Interviewer: The starting design is a nanobody against the NAD/NADP transhydrogenase alpha subunit from Sorangium cellulosum, possibly just one domain of it.

Target: MPEMRFVIEWPSGEQQVCYSPSLVVKEHLDVGESYDLDDFVSRCRTALDIASERVFKKYGFPCSLARAEAARIASAAARFHGRSGAKVRVLRFVE

Starting design: QVQLQESGGGLVQPGGSLRLSCAASGTGFNLDYMGWYRQAPGKERELVASFNGPDGTFYAESVEGRFTISRDNVKNTLYLQMNSLKPEDTAMYYCRDFFNLSWGQGTQVTVSS

Here is the predicted structure of the unmutated complex.
Amino acid sequence: MPEMRFVIEWPSGEQQVCYSPSLVVKEHLDVGESYDLDDFVSRCRTALDIASERVFKKYGFPCSLARAEAARIASAAARFHGRSGAKVRVLRFVE
Amino acid sequence: QVQLQESGGGLVQPGGSLRLSCAASGTGFNLDYMGWYRQAPGKERELVASFNGPDGTFYAESVEGRFTISRDNVKNTLYLQMNSLKPEDTAMYYCRDFFNLSWGQGTQVTVSS
Repeated sequence: MPEMRFVIEWPSGEQQVCYSPSLVVKEHLDVGESYDLDDFVSRCRTALDIASERVFKKYGFPCSLARAEAARIASAAARFHGRSGAKVRVLRFVE
Repeated sequence: QVQLQESGGGLVQPGGSLRLSCAASGTGFNLDYMGWYRQAPGKERELVASFNGPDGTFYAESVEGRFTISRDNVKNTLYLQMNSLKPEDTAMYYCRDFFNLSWGQGTQVTVSS
């Protein structure tokens, strides 16, 4: 099952490399696009939940890395709550 | 499902200390991905301190050096030790689980003469 990474830029300008055990993230995020903070977290959680389900269907156990990555993204985003107009930019996918 | 119950709030004088507790029960939570938020009247809820898995620990600038987040995996409890309290720390304090995006009901901290 092909995995990928996606590189994002937080409102601070800090970059983060995120993991996905499935290419499904490409269906939920667009390279070069900027998303409101809460929207970005929601998209990532949806995509990573689907990725975890695909791992479960194939191997019989959920992908703990997908769940942890969704939590890692949510916790990192929390640092920017309350910042008016905060956006997260998707810089590139890495396969 | 996860249930989160905060406790330990109260009325304290400036310069005082409090320790907040967040007891987690149920399934699907991980103390290494939890944090404390606070909300003062008329303001947005803000992150105070969190565990972020492999990314370590975060503290808001306003509390760094005064507050300490910790956990007890045996008791499934997250803590926030708050020292050198200021009137500006007055708020409802909430525990949050980042795996389930769940909130507790909150515990009030009031710092006043």

How does it sit?

Designer: Every structure and binding effect here is computed, not measured. Numbering runs sequentially along each chain, without an antibody scheme. The nanobody lies against a helical surface rich in alanine and arginine. From CDR3, Phe98 covers the target's Ala71, Ala74, Ser75 and Ala78. Phe99 rests on target Arg67, Ala68 and Ala71, and its backbone hydrogen-bonds to target Arg45, which Leu101 also touches.

Tyr33 in CDR1 lies against target Ala71 and Arg72. In CDR2, Asn52 hydrogen-bonds to target Ser75, Asp55 forms a salt bridge with Arg72, and Phe58 leans on Arg79. The framework's Leu47 meets target Ala78 and Arg79.

Interviewer: Rate Y33R with F58D in the binder: helps, hurts, or neutral?

Designer: It hurts predicted binding badly. The rings that lay against target Ala71, Arg72 and Arg79 both give way to charges, and no reliable pose emerges. Arg33 may be repelled by Arg72, though the mutations cannot be judged separately here. The start remains the working design.

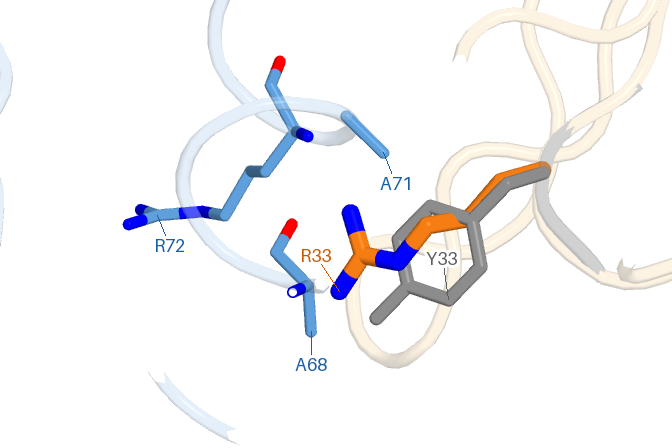
Y33R laid onto the earlier pose near target Ala68, Ala71 and Arg72, with the old side chain gray, the new one orange and target residues blue. Dashes in these pictures mark polar contacts in a single prediction; the description keeps to bonds found in a majority of the models.

Interviewer: I'm thinking about F98V for the binder. Worth it?

Designer: Probably not; binding is predicted to fall sharply. Phe98 spans the target's patch from Ala71 to Ala78, and with valine the complex has no dependable arrangement. Such small target residues leave an open surface, which a short, branched side chain probably cannot cover.

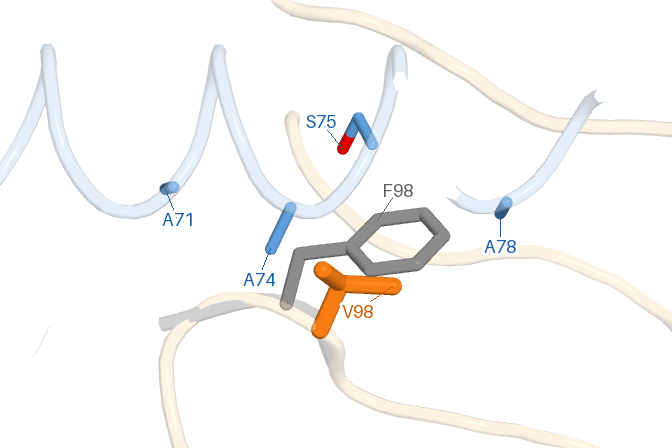
F98V beside target Ala71, Ala74, Ser75 and Ala78.

Interviewer: Were the binder to carry Y33R and F99W, how would it fare?

Designer: Likely far worse than the working design. Tyr33 and Phe99 both touch target Ala71, and this candidate has no clear placement. Tryptophan might be too bulky beside target Arg67 and Ala68, but the arginine at 33 could account for the loss alone.

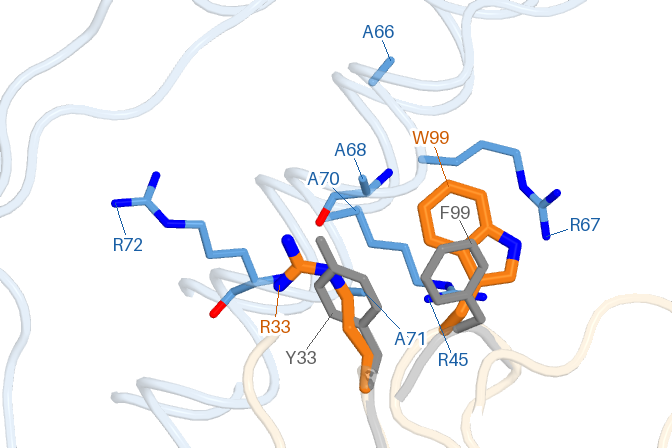
F99W and Y33R laid onto the earlier pose, near target Arg45, Arg67, Ala68, Ala71 and Arg72.

Interviewer: For D55G with F58D, which way does binding move?

Designer: Steeply downward, in the prediction. Glycine cannot keep the salt bridge to target Arg72, and aspartate lacks the ring that leaned on Arg79. An acid near an arginine sounds attractive, yet no convincing pose appears. CDR2 may simply lose too much at once.

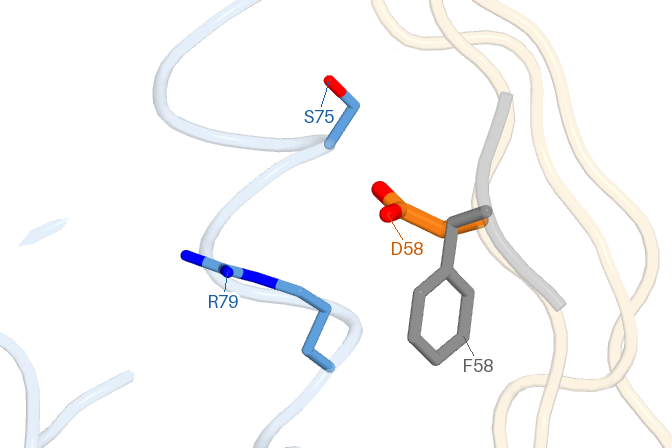
F58D beside target Ser75 and Arg79.

Interviewer: Say whether Y33I with L101Y raises binding.

Designer: It doesn't; predicted binding drops a long way. Isoleucine removes the flat ring next to target Ala71 and Arg72, while tyrosine adds bulk where leucine met target Arg45. The docking becomes uncertain, and either change in shape could be responsible.

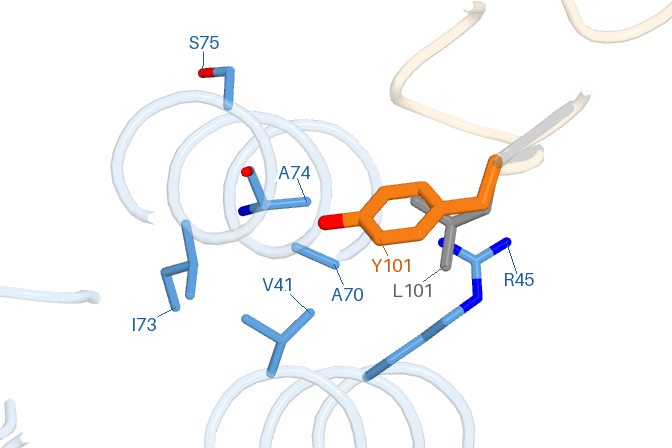
L101Y laid onto the earlier pose near target Val41, Arg45 and Ala74.

Interviewer: Is the candidate with Y33K and F98L a poorer binder than the working design?

Designer: Yes, it is predicted to be much poorer. Lysine brings a positive charge toward target Arg72, and leucine offers less surface to the alanine patch. With both rings gone from around target Ala71, no trustworthy pose remains.

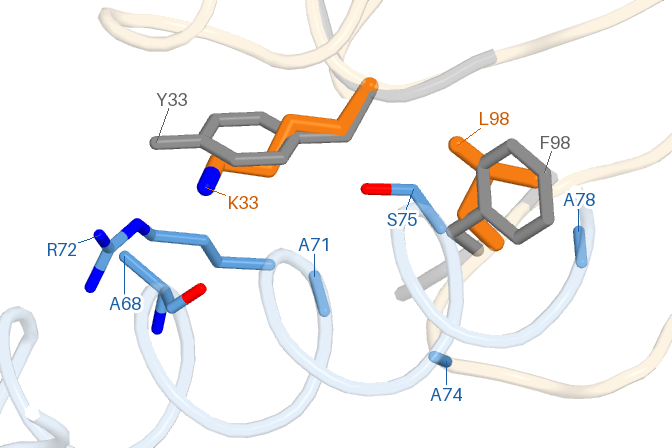
F98L and Y33K laid onto the earlier pose, near target Ala71, Arg72, Ala74, Ser75 and Ala78.

Interviewer: How do you rate G28T with D55E?

Designer: As a heavy loss in predicted binding. Gly28 in CDR1 only grazes target Arg67, while Asp55 pairs with Arg72. Glutamate keeps the charge, but the candidate finds no settled position. The extra length may spoil the pairing, or the loop may need glycine's flexibility.

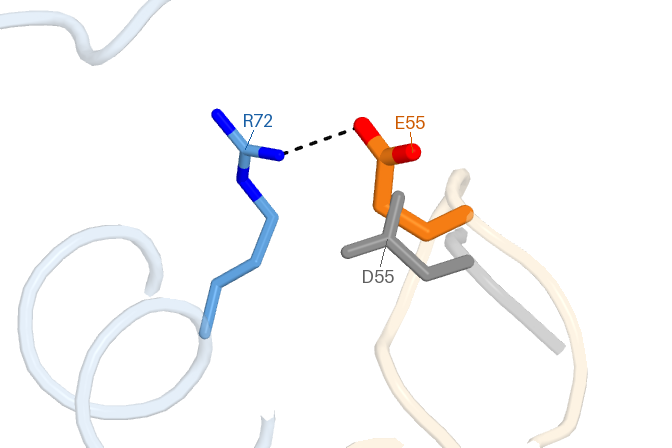
D55E beside target Arg72.

Interviewer: Would Y33F with D55W be worth it?

Designer: Probably not; a large fall in binding is expected. Both original residues touch target Arg72. Phenylalanine drops the tyrosine hydroxyl, and tryptophan replaces the salt-bridging acid with a big neutral ring. The pose becomes unreliable. I suspect the lost charge, but the hydroxyl may matter too.

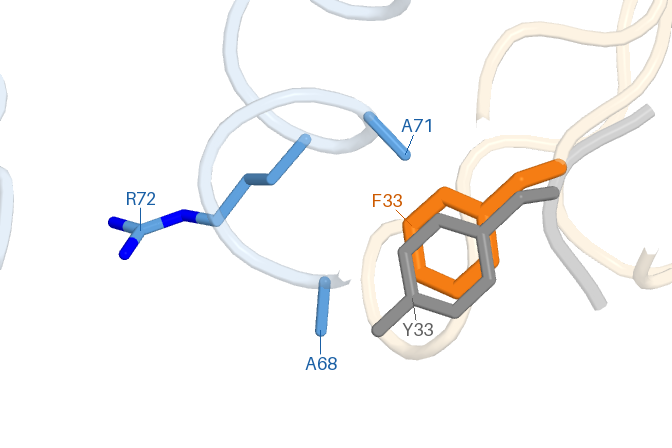
Y33F beside target Ala68, Ala71 and Arg72.

Interviewer: How would a binder carrying N52L and F99Y fare?

Designer: Likely better, so this becomes the working design. Leu52 gives up the hydrogen bond to target Ser75 but still rests against it. Tyr99 keeps the backbone bond to target Arg45 and the packing against Arg67, Ala68 and Ala71. Elsewhere, the binder's Asn100 gains a hydrogen bond to Arg67, while Asp55 stops packing against Arg72 but keeps its salt bridge.

Leucine may supply a better nonpolar fit, and tyrosine preserves the ring while adding a polar tip suited to an arginine-rich surface. Neither can be credited alone.

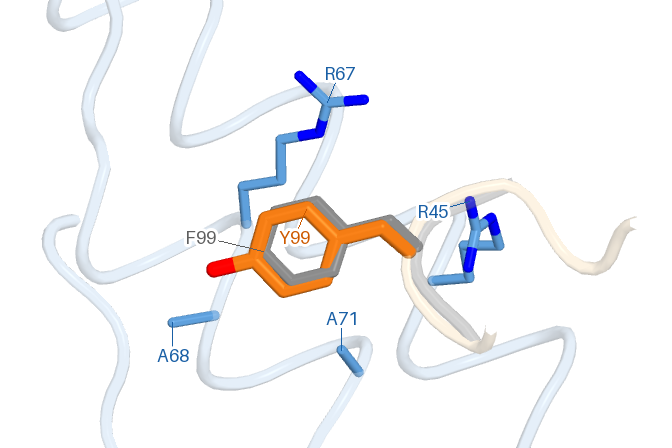
F99Y beside target Arg45, Arg67, Ala68 and Ala71.

Interviewer: For N100Q, what is the direction of any change?

Designer: Upward: predicted binding improves, and the working design now carries N52L, F99Y and N100Q. Asn100 in CDR3 hydrogen-bonded to target Arg67, whereas the longer glutamine makes no lasting contact with the target. A backbone bond from the binder's Gly28 to Arg67 also disappears. The contacts don't explain this gain.

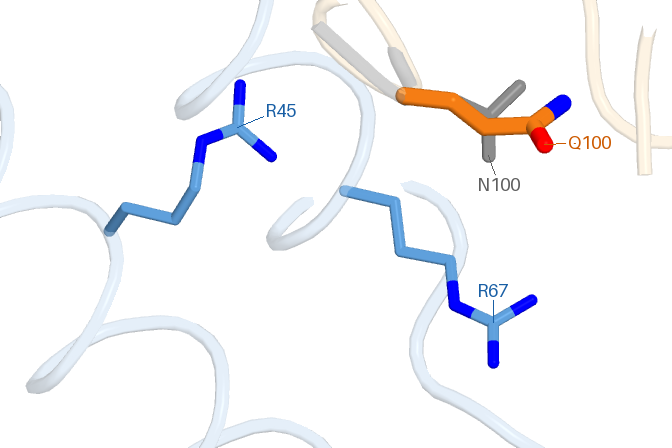
N100Q near target Arg45 and Arg67.

Interviewer: Does Y99L with L101S raise binding?

Designer: It doesn't; it is predicted to lower it greatly. Leucine replaces the ring lying over target Arg67, Ala68 and Ala71, and serine shortens the side chain against target Arg45. No firm pose is found, plausibly because CDR3 loses so much nonpolar surface.

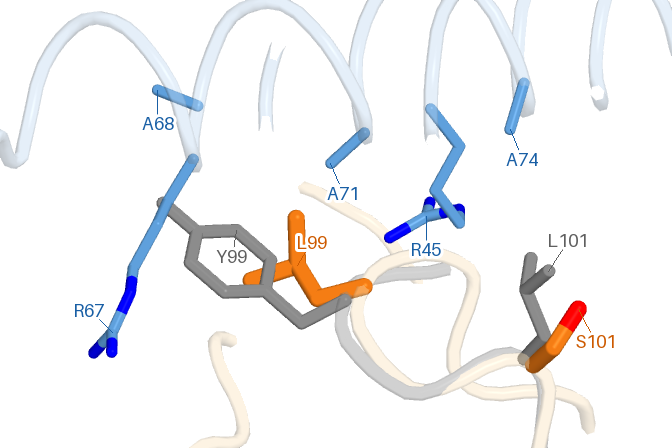
Y99L and L101S laid onto the earlier pose, near target Arg45, Arg67, Ala68, Ala71 and Ala74.

Interviewer: Do L52S and L101E together make a poorer binder?

Designer: Yes, far poorer by prediction. Ser52 hydrogen-bonds to target Ser75, and Glu101 still touches target Arg45 while adding a salt bridge to it. Those bonds look appealing, but polar groups pay a price for leaving water, and they may not make up for the leucines' nonpolar packing.

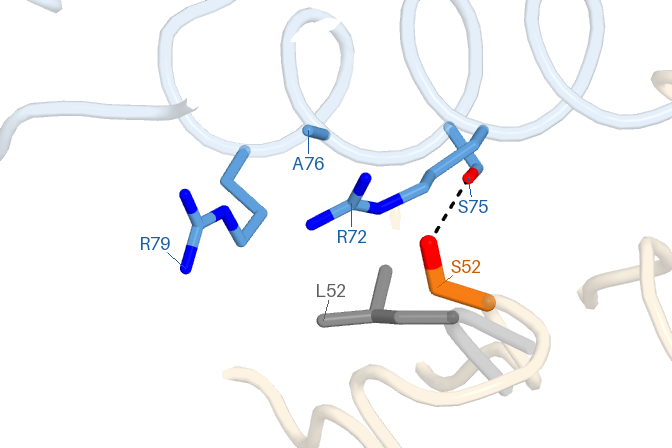
L52S beside target Arg72, Ser75, Ala76 and Arg79.

Interviewer: Rate P54R with Y99I: helps, hurts, or neutral?

Designer: It hurts, with a large predicted loss. Pro54 in CDR2 rested on target Arg72. Arginine keeps that contact and forms a salt bridge with target Glu69, but puts its own charge close to Arg72, against which the binder's Asp55 packs again. Ile99 retains the backbone bond to target Arg45 yet loses the packing on Arg67, Ala68 and Ala71. Repulsion and the uncovered patch could both contribute.

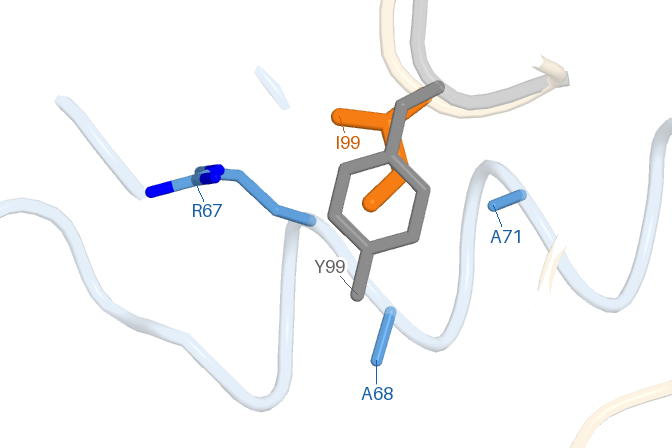
Y99I beside target Arg67, Ala68 and Ala71.

Interviewer: What about F98L on its own? Worth it?

Designer: Probably not; modelled binding falls a long way. In the working design, Phe98 covers target Ala71, Ala74, Ser75 and Ala78, and its backbone bonds to target Arg45. Leucine leaves no credible pose, which suggests that being hydrophobic is not enough here without the ring's breadth.

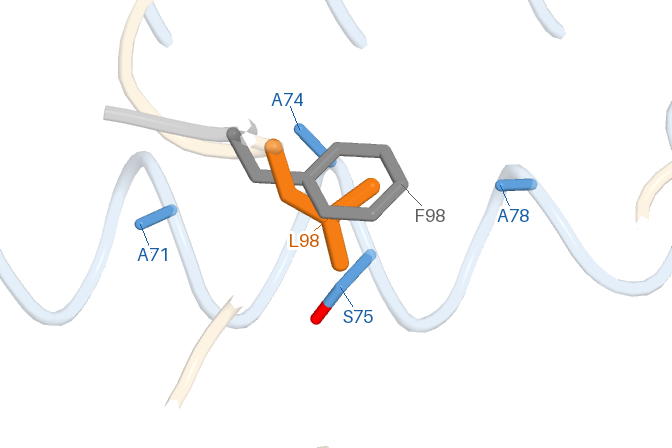
F98L laid onto the earlier pose near target Ala71, Ala74, Ser75 and Ala78.

Interviewer: Were the binder to carry L101F, how would it compare with the working design?

Designer: Likely worse. Phenylalanine keeps leucine's contact with target Arg45 and also reaches Val41 and Ala74, but the binder's Leu47 loses touch with target Arg79. The larger ring may shift the nanobody, gaining contact in one place at the expense of another. Leucine stays.

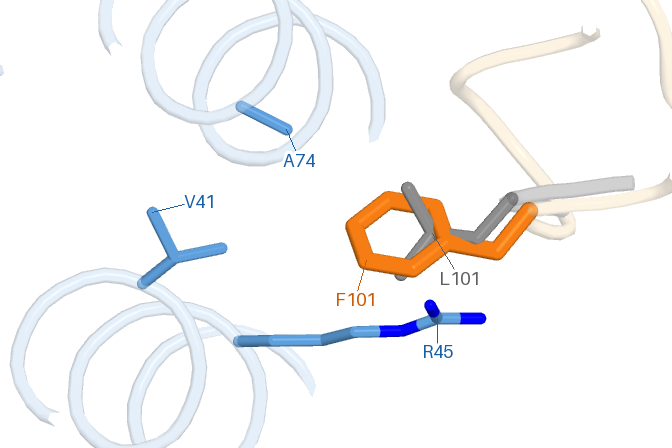
L101F beside target Val41, Arg45 and Ala74.

Interviewer: Which way does binding go with F98T?

Designer: Downward, and far, according to the prediction. Threonine is short and partly polar, so it seems ill suited to replace a ring spread over the target's Ala71, Ala74, Ser75 and Ala78. As with valine and leucine, the placement is uncertain.

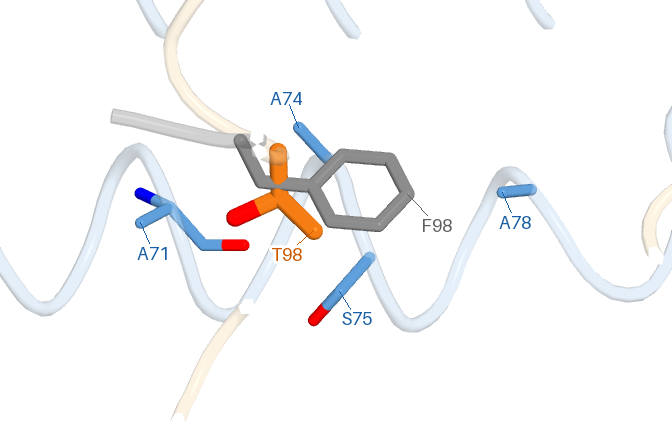
F98T laid onto the earlier pose near target Ala71, Ala74, Ser75 and Ala78.

Interviewer: Say whether L52P with F98L raises binding.

Designer: It doesn't; computed binding is much lower. Both original side chains meet target Ser75, and the candidate has no dependable pose. Proline could distort CDR2, but F98L already does this much damage alone, so we learn little about proline.

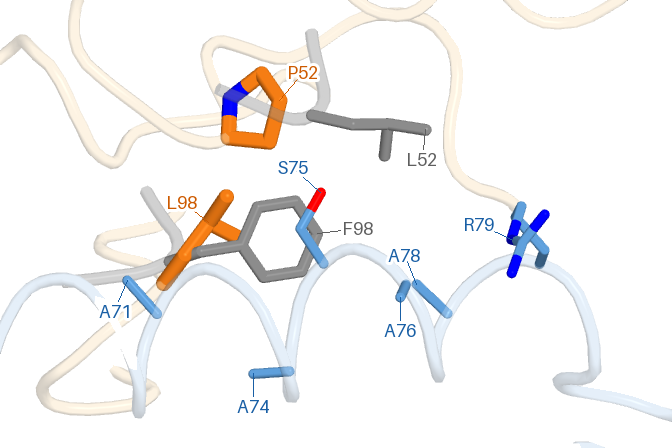
F98L and L52P near target Ala71, Ala74, Ser75, Ala78 and Arg79.

Interviewer: Is a candidate with only Y33R a poorer binder?

Designer: Yes, predicted to be far poorer. This isolates the mutation: replacing the ring against target Ala71 and Arg72 is enough to leave the pose unresolved. Repulsion from Arg72 is plausible, but isoleucine also appeared in a much weaker prediction, so lost ring packing may matter as well.

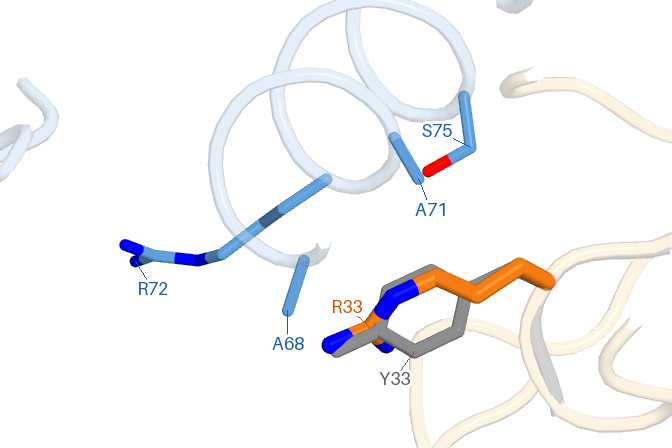
Y33R laid onto the earlier pose near target Ala68, Ala71, Arg72 and Ser75.

Interviewer: And your rating for L52F?

Designer: It hurts predicted binding severely. Leucine sits against target Ser75, and with phenylalanine no reliable complex emerges. The site accommodates asparagine and leucine, which are similar in size, so a larger, rigid ring probably crowds it.

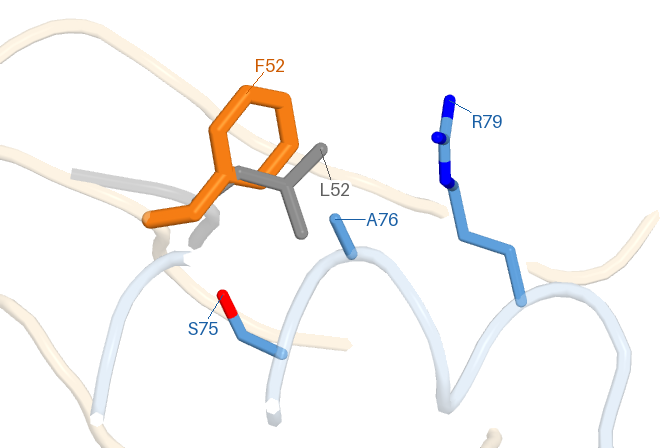
L52F beside target Ser75, Ala76 and Arg79.

Interviewer: Which design comes out best overall?

Designer: The one carrying N52L, F99Y and N100Q, which is predicted to bind far better than the start and has a confidently modelled interface.

Final design: QVQLQESGGGLVQPGGSLRLSCAASGTGFNLDYMGWYRQAPGKERELVASFLGPDGTFYAESVEGRFTISRDNVKNTLYLQMNSLKPEDTAMYYCRDFYQLSWGQGTQVTVSS

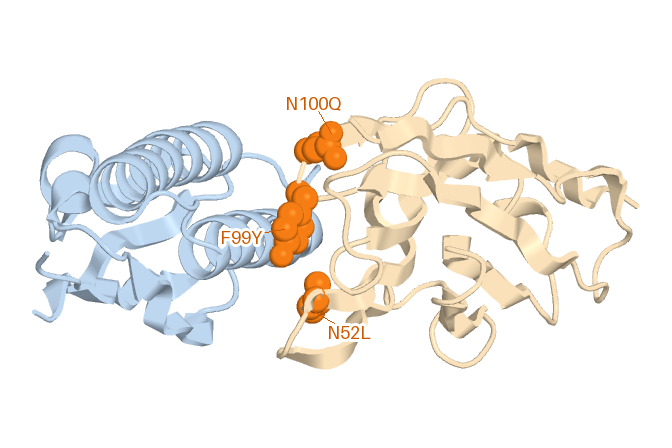
The whole final complex, with the target pale blue, the binder pale orange and the side chains that differ from the start as orange spheres.

Interviewer: What does this target want from a binder?

Designer: The predictions favor aromatic rings over its alanine-rich helical face. The clearest case is the binder's Phe98, where valine, leucine and threonine each cost heavily. Tyr33 and Tyr99 add cover around target Ala71, although position 99 was only changed alongside other mutations. The backbones of 98 and 99 hold target Arg45.

Around that core, they favor medium-sized nonpolar side chains: Leu52 against target Ser75 and Leu101 against target Arg45, with phenylalanine worse at both. The binder's Pro54 and Asp55 attend to target Arg72, Leu47 and Phe58 meet target Arg79, and the binder's own framework Arg45 makes a backbone hydrogen bond to target His81. These supporting positions were not tested singly. Glutamine is preferred to asparagine at 100, for reasons the contacts don't reveal.

The predictions argue against shrinking the central rings, bringing positive charge near target Arg72, and trading nonpolar packing for polar bonds. On this surface, an extra hydrogen bond or salt bridge does not by itself signal better predicted binding.